# Reading a nanobody interface with a GIY-YIG protein

The starting design is a nanobody (VHH) that sits with all three CDR loops against a GIY-YIG domain-containing protein from Bacillota. CDR3 runs alongside a target strand and pairs with its backbone, CDR1 rests between that strand and a helix, and CDR2 reaches helix and loop residues nearby.

Target sequence: MRYEEKIKIAKESGITIPEGILNKNIVGIYEFFKIKGNEEFCFYIGKSTDIVYRLLGSSSGHIYMYINNNFSKTVPLKIKEYRDDGYDIKVKIIEVDYSDNSFSKAAHRLALVELQEIVKYQEMGQCQFQVPEGVGTNEEKFWTENYKKE

Starting nanobody: QLQLQESGPGLVKPSETLSLTCTVSGGSVSSIYYSSGWIRQPPGKGLEWIGHIHALGETRYNPSLENRVTISVDTSKNQFSLKLSSVTAADTAVYYCARESLYYDSGVPSLYRGQGTLVTVSS

The two are predicted to dock like this:
């Protein structure tokens, strides 16, 4: 299935994707929102060096998995749950400048934008289930026992 | 709404530095959602990209101009600027400041451009 066809099917399934994402490779951040009326609620933010593949790729693309009735991963499952509850879905994208003379600088810039967006939405009570890479159940248990506020 | 206004001298002598400022209103010059830059159109020719600056990234310049061009940001005045050194008559053009959205949202414009200002290089 071609990317243009996948976008058409996604749109018919209540998923709005920005125009022009097929015109070039986009390195950046993708943000998923559930929509009801004029309210937008962010439920997932990720980063990729190939946004189109991450959304629409045949093996693990978040949107492609949803339109192909594959709910074995978190994002396709959340899309299904919200669509079943009558929400429309909207994707927003932030392009990040990945050009640099240092791979470490470029990679950290991409990670920094992702974290800035996650924290922004978490301060608004959104995007609540995401944890930094490398944080596991031991860290959550320690936090629950010593730092969690009621 | 985001608005852009160019300002600067309309006449510059050969060998001097062309200096223009773009004032941003309706948004922050340091927003991560935009790149800020300059384009020009010489008389009877097409648009030519000069360069841009990103809030979290480096400057990028047209290779044909990069030895003569500097783009900078003044966050206290919410402005960004262009300096083009060692000008000649070939640098006579209408200069536009522009901001391109790095934030892709359906139905939202991706490019904002000022009205343009003519700069003539003449003795």
């Amino acid at each position: 299935m071609r990317y243009e066809e996948k976008i058409k099917i996604a749109k018919e399934s209540g998923i709005t994707i920005p125009e022009g994402i097929l015109n070039k490779n986009i390195v950046g951040i993708y943000e998923f929102f559930k929509i009801k009326g004029n309210e937008e609620f962010c439920f997932y933010i990720g980063k990729s060096t190939d946004i189109v593949y991450r959304l629409l790729g045949s093996s693990s693309g978040h949107i492609y998995m949803y339109i192909n009735n594959n709910f074995s991963k978190t994002v396709p499952l959340k899309i299904k749950e919200y669509r079943d509850d009558g929400y429309d879905i909207k994707v927003k994208i932030i392009e990040v400048d990945y050009s640099d003379n240092s791979f470490s600088k470029a990679a950290h810039r991409l990670a920094l934008v992702e974290l800035q967006e996650i924290v922004k939405y978490q301060e608004m009570g959104q995007c609540q289930f995401q944890v930094p890479e490398g944080v596991g159940t031991n860290e959550e248990k320690f936090w629950t026992e010593n730092y969690k506020k009621e | 709404q985001l608005q852009l206004q160019e300002s600067g001298p309309g006449l510059v002598k050969p060998s001097e530095t062309l200096s223009l400022t773009c004032t941003v209103s309706g948004g922050s010059v340091s927003s991560i959602y935009y790149s800020s830059g300059w384009i020009r159109q010489p008389p009877g020719k097409g648009l030519e990209w000069i360069g841009h600056i990103h809030a979290l990234g480096e400057t990028r310049y047209n290779p044909s101009l990069e030895n003569r061009v500097t783009i900078s940001v003044d966050t206290s005045k919410n402005q960004f600027s262009l300096k083009l050194s060692s000008v000649t008559a070939a640098d006579t053009a209408v200069y536009y400041c522009a901001r391109e959205s790095l934030y892709y949202d359906s139905g939202v414009p991706s490019l904002y451009r000022g009205q343009g200002t003519l700069v003539t290089v003449s003795s």

Every structure here is computed, and every verdict rests on predicted interface scores, not measured affinity. Residues are numbered sequentially along each chain, without an antibody numbering scheme. Each trial makes one mutation in the parent sequence, meaning the best nanobody so far.

## Trial 1: Proline in place of Tyr104

Proline in place of Tyr104 in CDR3 is predicted to be severely damaging. The tyrosine lies against target Pro18, Ile26 and Ile93, hydrogen bonds to target Glu95, and pairs its backbone with that of Ile93. The variant has no reliable placement on the target. Proline lacks both the aromatic ring and a backbone NH, so it probably disrupts packing and strand pairing together.

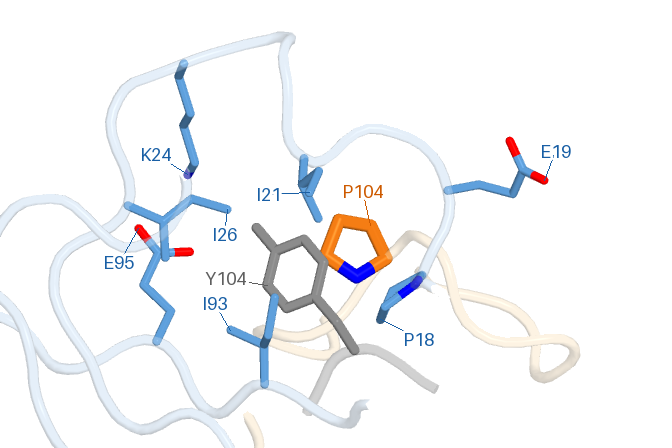
Proline (orange) in place of Tyr104 (gray), overlaid on the parent pose, with target residues including Pro18, Ile26, Ile93 and Glu95 in blue. Dashes in these pictures mark polar contacts in a single prediction; the text follows the consensus of the predictions, so the two can differ.

## Trial 2: Glutamine in place of Ile32

With glutamine in place of Ile32 in CDR1, the design comes out far behind in the prediction. Ile32 only grazes Val113, Gln116 and Glu117 on the target helix, yet the variant cannot be positioned with confidence. Such light contacts do not explain the loss, though the branched, hydrophobic side chain may help shape CDR1.

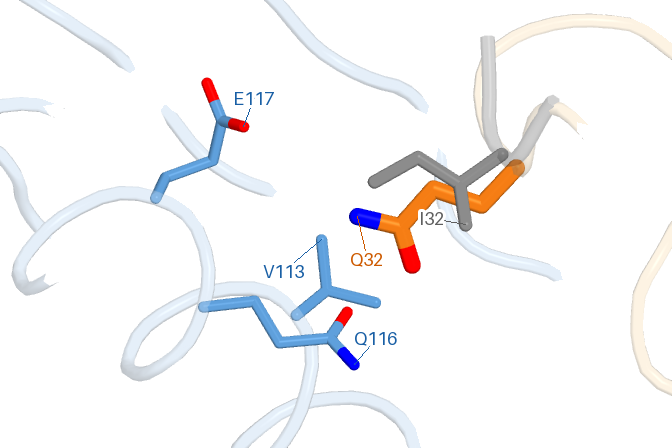
Glutamine in place of Ile32, overlaid on the parent pose beside target Val113, Gln116 and Glu117.

## Trial 3: Valine in place of Asp105

Valine in place of Asp105 in CDR3 gives a much poorer predicted binder. The aspartate forms salt bridges with target Lys90 and Lys92 and also rests against the latter. Valine offers these lysines no countercharge, a likely reason that the model finds no convincing complex.

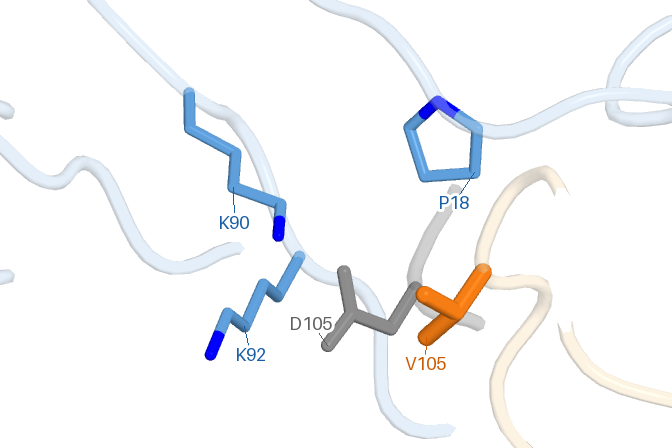
Valine in place of Asp105, superimposed on the parent pose near target Pro18, Lys90 and Lys92.

## Trial 4: Tyrosine in place of His54

Tyrosine in place of His54 in CDR2 is predicted to be advantageous. The histidine has no consistent partner, whereas tyrosine packs against target Asp97, plausibly because the larger side chain spans a gap.

Other contacts shift too. Binder Ser106 gains a backbone hydrogen bond with target Glu19, and binder Val108 settles against that same residue. Binder Glu58 trades one like-charged neighbor for another, leaving target Asp100 for Asp97. The benefit may therefore extend beyond the new ring contact. Tyr54 joins the parent sequence.

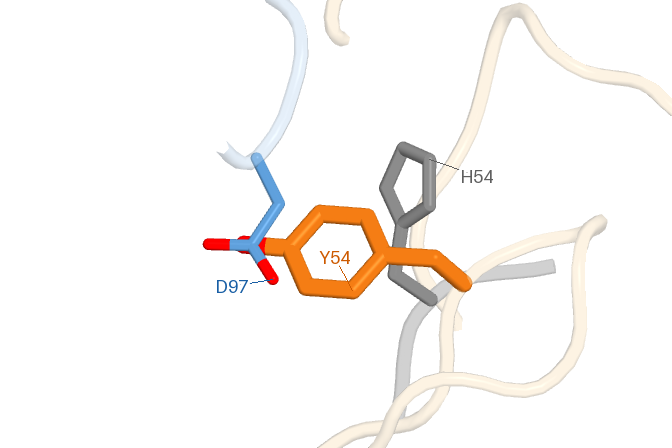
Tyrosine in place of His54, with target Asp97.

## Trial 5: Arginine in place of Tyr103

Arginine in place of Tyr103 in CDR3 is far inferior by the score. In the parent sequence, the ring lies across target Lys92 and Ile94, and with arginine the binding arrangement becomes uncertain. An aromatic face suits isoleucine and the hydrocarbon stem of lysine. Arginine probably covers them less well while bringing positive charge toward the lysine.

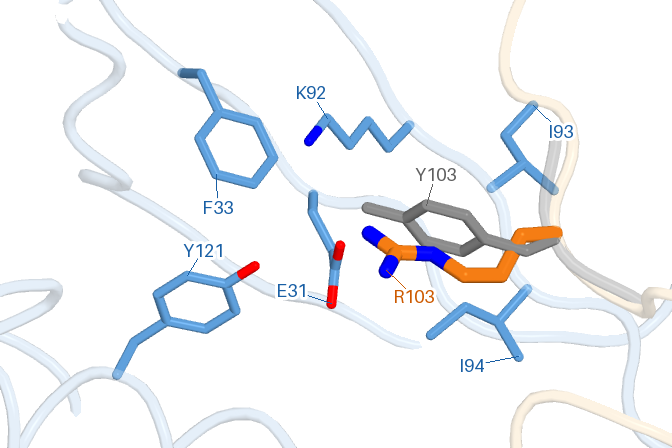
Arginine in place of Tyr103, among target Glu31, Phe33, Lys92, Ile94 and Tyr121.

## Trial 6: Alanine in place of Tyr103

Alanine in place of Tyr103 also falls far behind in the prediction. A methyl group cannot cover target Lys92 and Ile94 as the ring does, and no dependable pose emerges. Since alanine is neutral, repulsion cannot account for both results here. Lost aromatic packing is the simpler shared explanation.

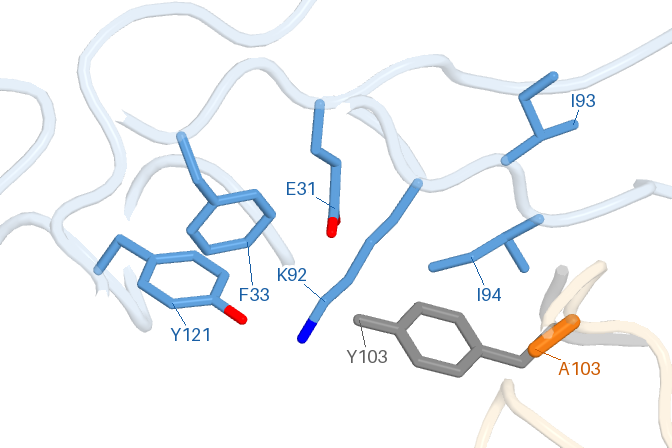
Alanine in place of Tyr103, among target Glu31, Phe33, Lys92, Ile94 and Tyr121.

## Trial 7: Lysine in place of Tyr33

Lysine in place of Tyr33 in CDR1 is predicted to be highly damaging. The tyrosine leans on target Ile94 and hydrogen bonds to Glu117 and Lys120 of the target helix, a pair well suited to a hydroxyl that can both donate and accept. The variant has no trustworthy placement. Lysine could in principle pair with the glutamate, but it gives up the ring and may repel target Lys120.

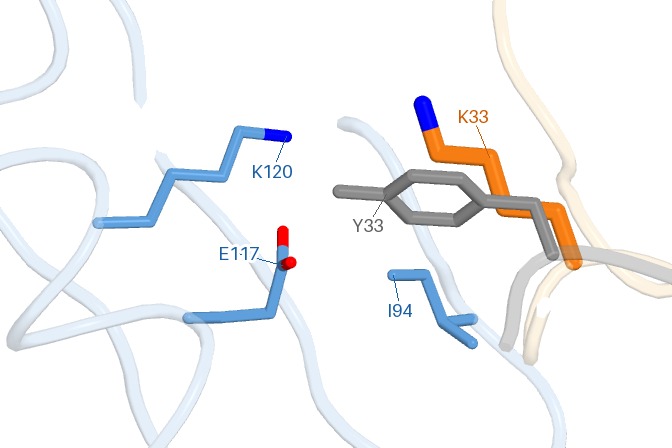
Lysine in place of Tyr33, with target Ile94, Glu117 and Lys120.

## Trial 8: Asparagine in place of Tyr33

The design with asparagine in place of Tyr33 is a far poorer predicted binder, and its position on the target is unresolved. An amide can also donate and accept hydrogen bonds, but this one is probably too short to cover target Ile94 and reach the helix. Taken with the lysine result, this suggests that polarity cannot substitute for tyrosine's shape.

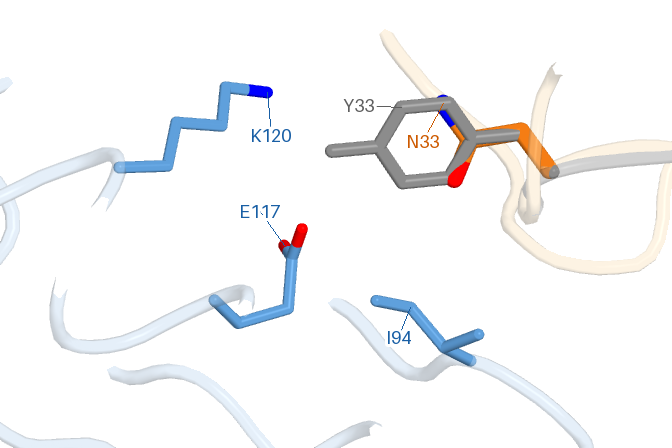
Asparagine in place of Tyr33, overlaid on the parent pose with target Ile94, Glu117 and Lys120.

## Trial 9: Arginine in place of Tyr104

By the score, arginine in place of Tyr104 is greatly inferior. The tyrosine's contacts with target Pro18, Ile26, Ile93 and Glu95 give way to an uncertain complex. Unlike proline, arginine keeps its backbone NH, and it could even complement the glutamate. That both fare badly points to the fit of the ring against the hydrophobic patch.

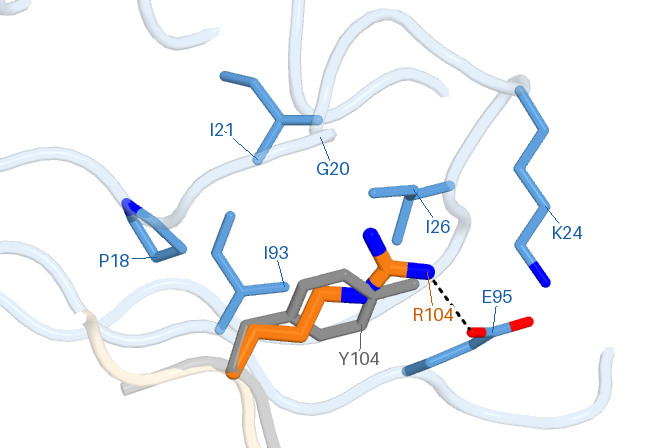
Arginine in place of Tyr104, near target Pro18, Lys24, Ile26, Ile93 and Glu95.

## Trial 10: Tryptophan in place of Asp105

Tryptophan in place of Asp105 comes out a long way behind in the prediction. The aspartate now sits near the like charge of target Glu40 but still bridges target Lys90 and Lys92. Tryptophan yields no credible pose. With both a small and a large neutral replacement doing poorly, the missing negative charge is the likely common cause.

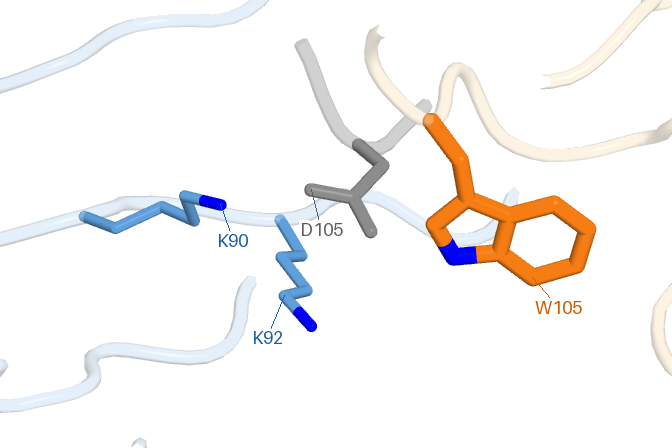
Tryptophan in place of Asp105, superimposed on the parent pose beside target Lys90 and Lys92.

## Trial 11: Arginine in place of Glu100

Arginine in place of Glu100 in CDR3 makes a better predicted binder. The glutamate has no lasting contact with the target, while the longer, positive arginine forms a salt bridge with target Glu95. It also approaches target Lys24, but the attraction apparently outweighs that repulsion. Arg100 is carried forward alongside Tyr54.

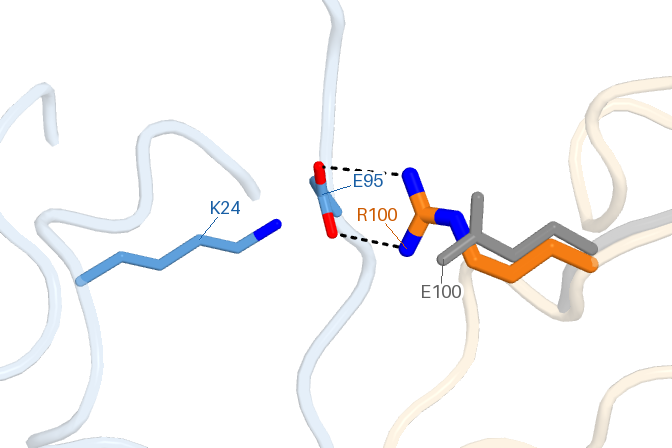
Arginine in place of Glu100, with target Lys24 and Glu95.

## Trial 12: Isoleucine in place of Gly107

Isoleucine in place of Gly107 in CDR3 is predicted to be very damaging. The glycine merely brushes target Glu19, so direct contact does not explain why the variant loses a well-defined pose. The loop may need backbone angles that favor glycine, or it may lack room for a branched side chain.

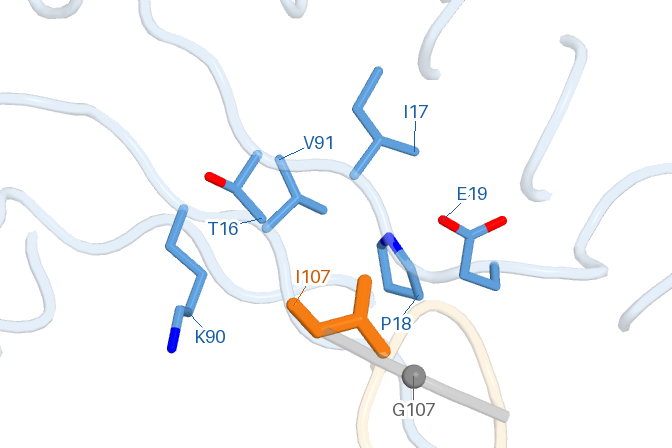
Isoleucine in place of Gly107, overlaid on the parent pose near target Pro18, Glu19, Lys90 and Val91.

## Trial 13: Glutamine in place of Glu58

Glutamine in place of Glu58 in CDR2 comes out ahead in the prediction. In the parent sequence, the glutamate packs against target Arg109 and forms a salt bridge with it, but also lies close to negatively charged target Asp97. Glutamine keeps the packing and hydrogen bonds to Asp97. Turning a repulsion into a hydrogen bond seems worth more than the lost salt bridge. Gln58 enters the parent sequence.

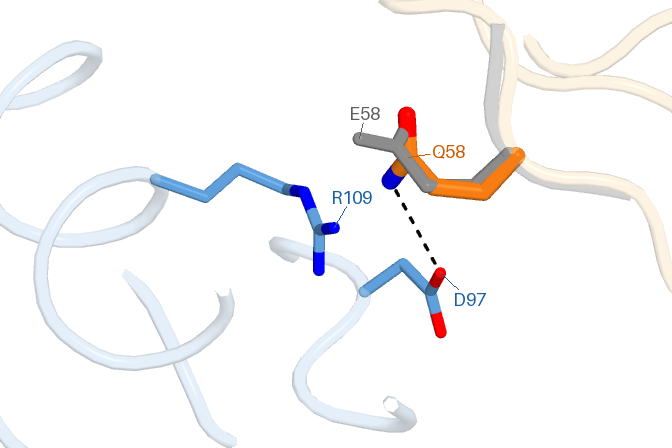
Glutamine in place of Glu58, with target Asp97 and Arg109.

## Trial 14: Tyrosine in place of Arg100

Tyrosine in place of Arg100 is inferior by the score. It removes the like-charge encounter with target Lys24, but loses the salt bridge to target Glu95 and finds no stable contact of its own. Like the earlier comparison with glutamate, this suggests that positive charge is what helps here. Arg100 stays.

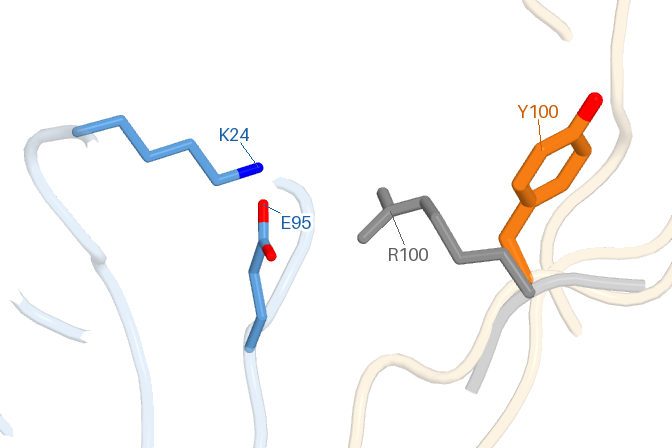
Tyrosine in place of Arg100, with target Lys24 and Glu95.

## Trial 15: Asparagine in place of Leu102

Asparagine in place of Leu102 in CDR3 gives a poorer predicted binder. Both residues lie against target Glu95 and share a backbone hydrogen bond with it. The difference appears at binder Arg100, which loses its salt bridge to that glutamate. Leucine may help hold the charged pair in position, and it is retained.

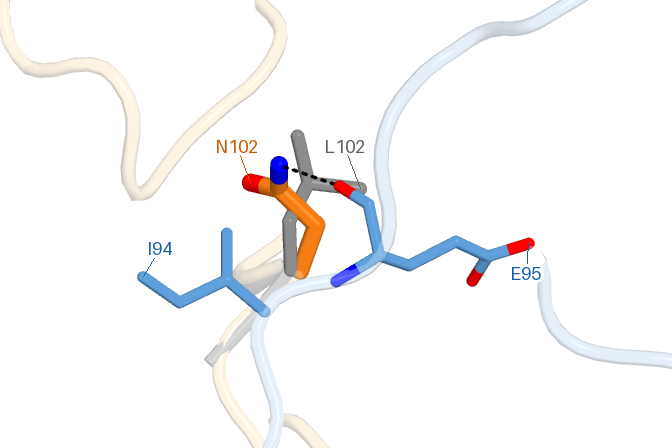
Asparagine in place of Leu102, with target Ile94 and Glu95.

## The resulting design and what the target favors

The best design combines Tyr54, Gln58 and Arg100. It is far superior to the start by the score, and its interface is predicted with confidence.

Final nanobody: QLQLQESGPGLVKPSETLSLTCTVSGGSVSSIYYSSGWIRQPPGKGLEWIGHIYALGQTRYNPSLENRVTISVDTSKNQFSLKLSSVTAADTAVYYCARRSLYYDSGVPSLYRGQGTLVTVSS

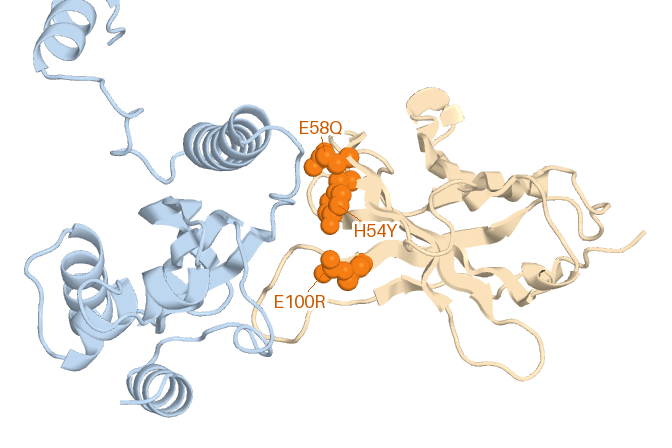
The whole final complex, with the target in pale blue, the binder in pale orange and the side chains that differ from the start as orange spheres.

The predictions favor a CDR3 whose backbone pairs with target Ile93 and Glu95, supported by aromatic side chains. Binder Tyr104 covers the target's Pro18, Ile26 and Ile93 patch, and binder Tyr103 covers target Lys92 and Ile94. From CDR1, Tyr33 links target Ile94 to the helix at Glu117 and Lys120.

They also favor charge matched to each local surface: an acid at binder position 105 for target Lys90 and Lys92, and arginine at position 100 for target Glu95, with leucine nearby at 102. Around target Asp97, the preferred binder residues are tyrosine at 54 and a neutral amide at 58, alongside a salt bridge from the untested Arg60.

The changes to avoid, on these predictions, are removing the binder's rings at 33, 103 or 104, making 105 hydrophobic, and leaving glutamate at 58 or 100. Binder Ile32 and Gly107 are also best kept, since even a residue with little direct contact can be costly to replace.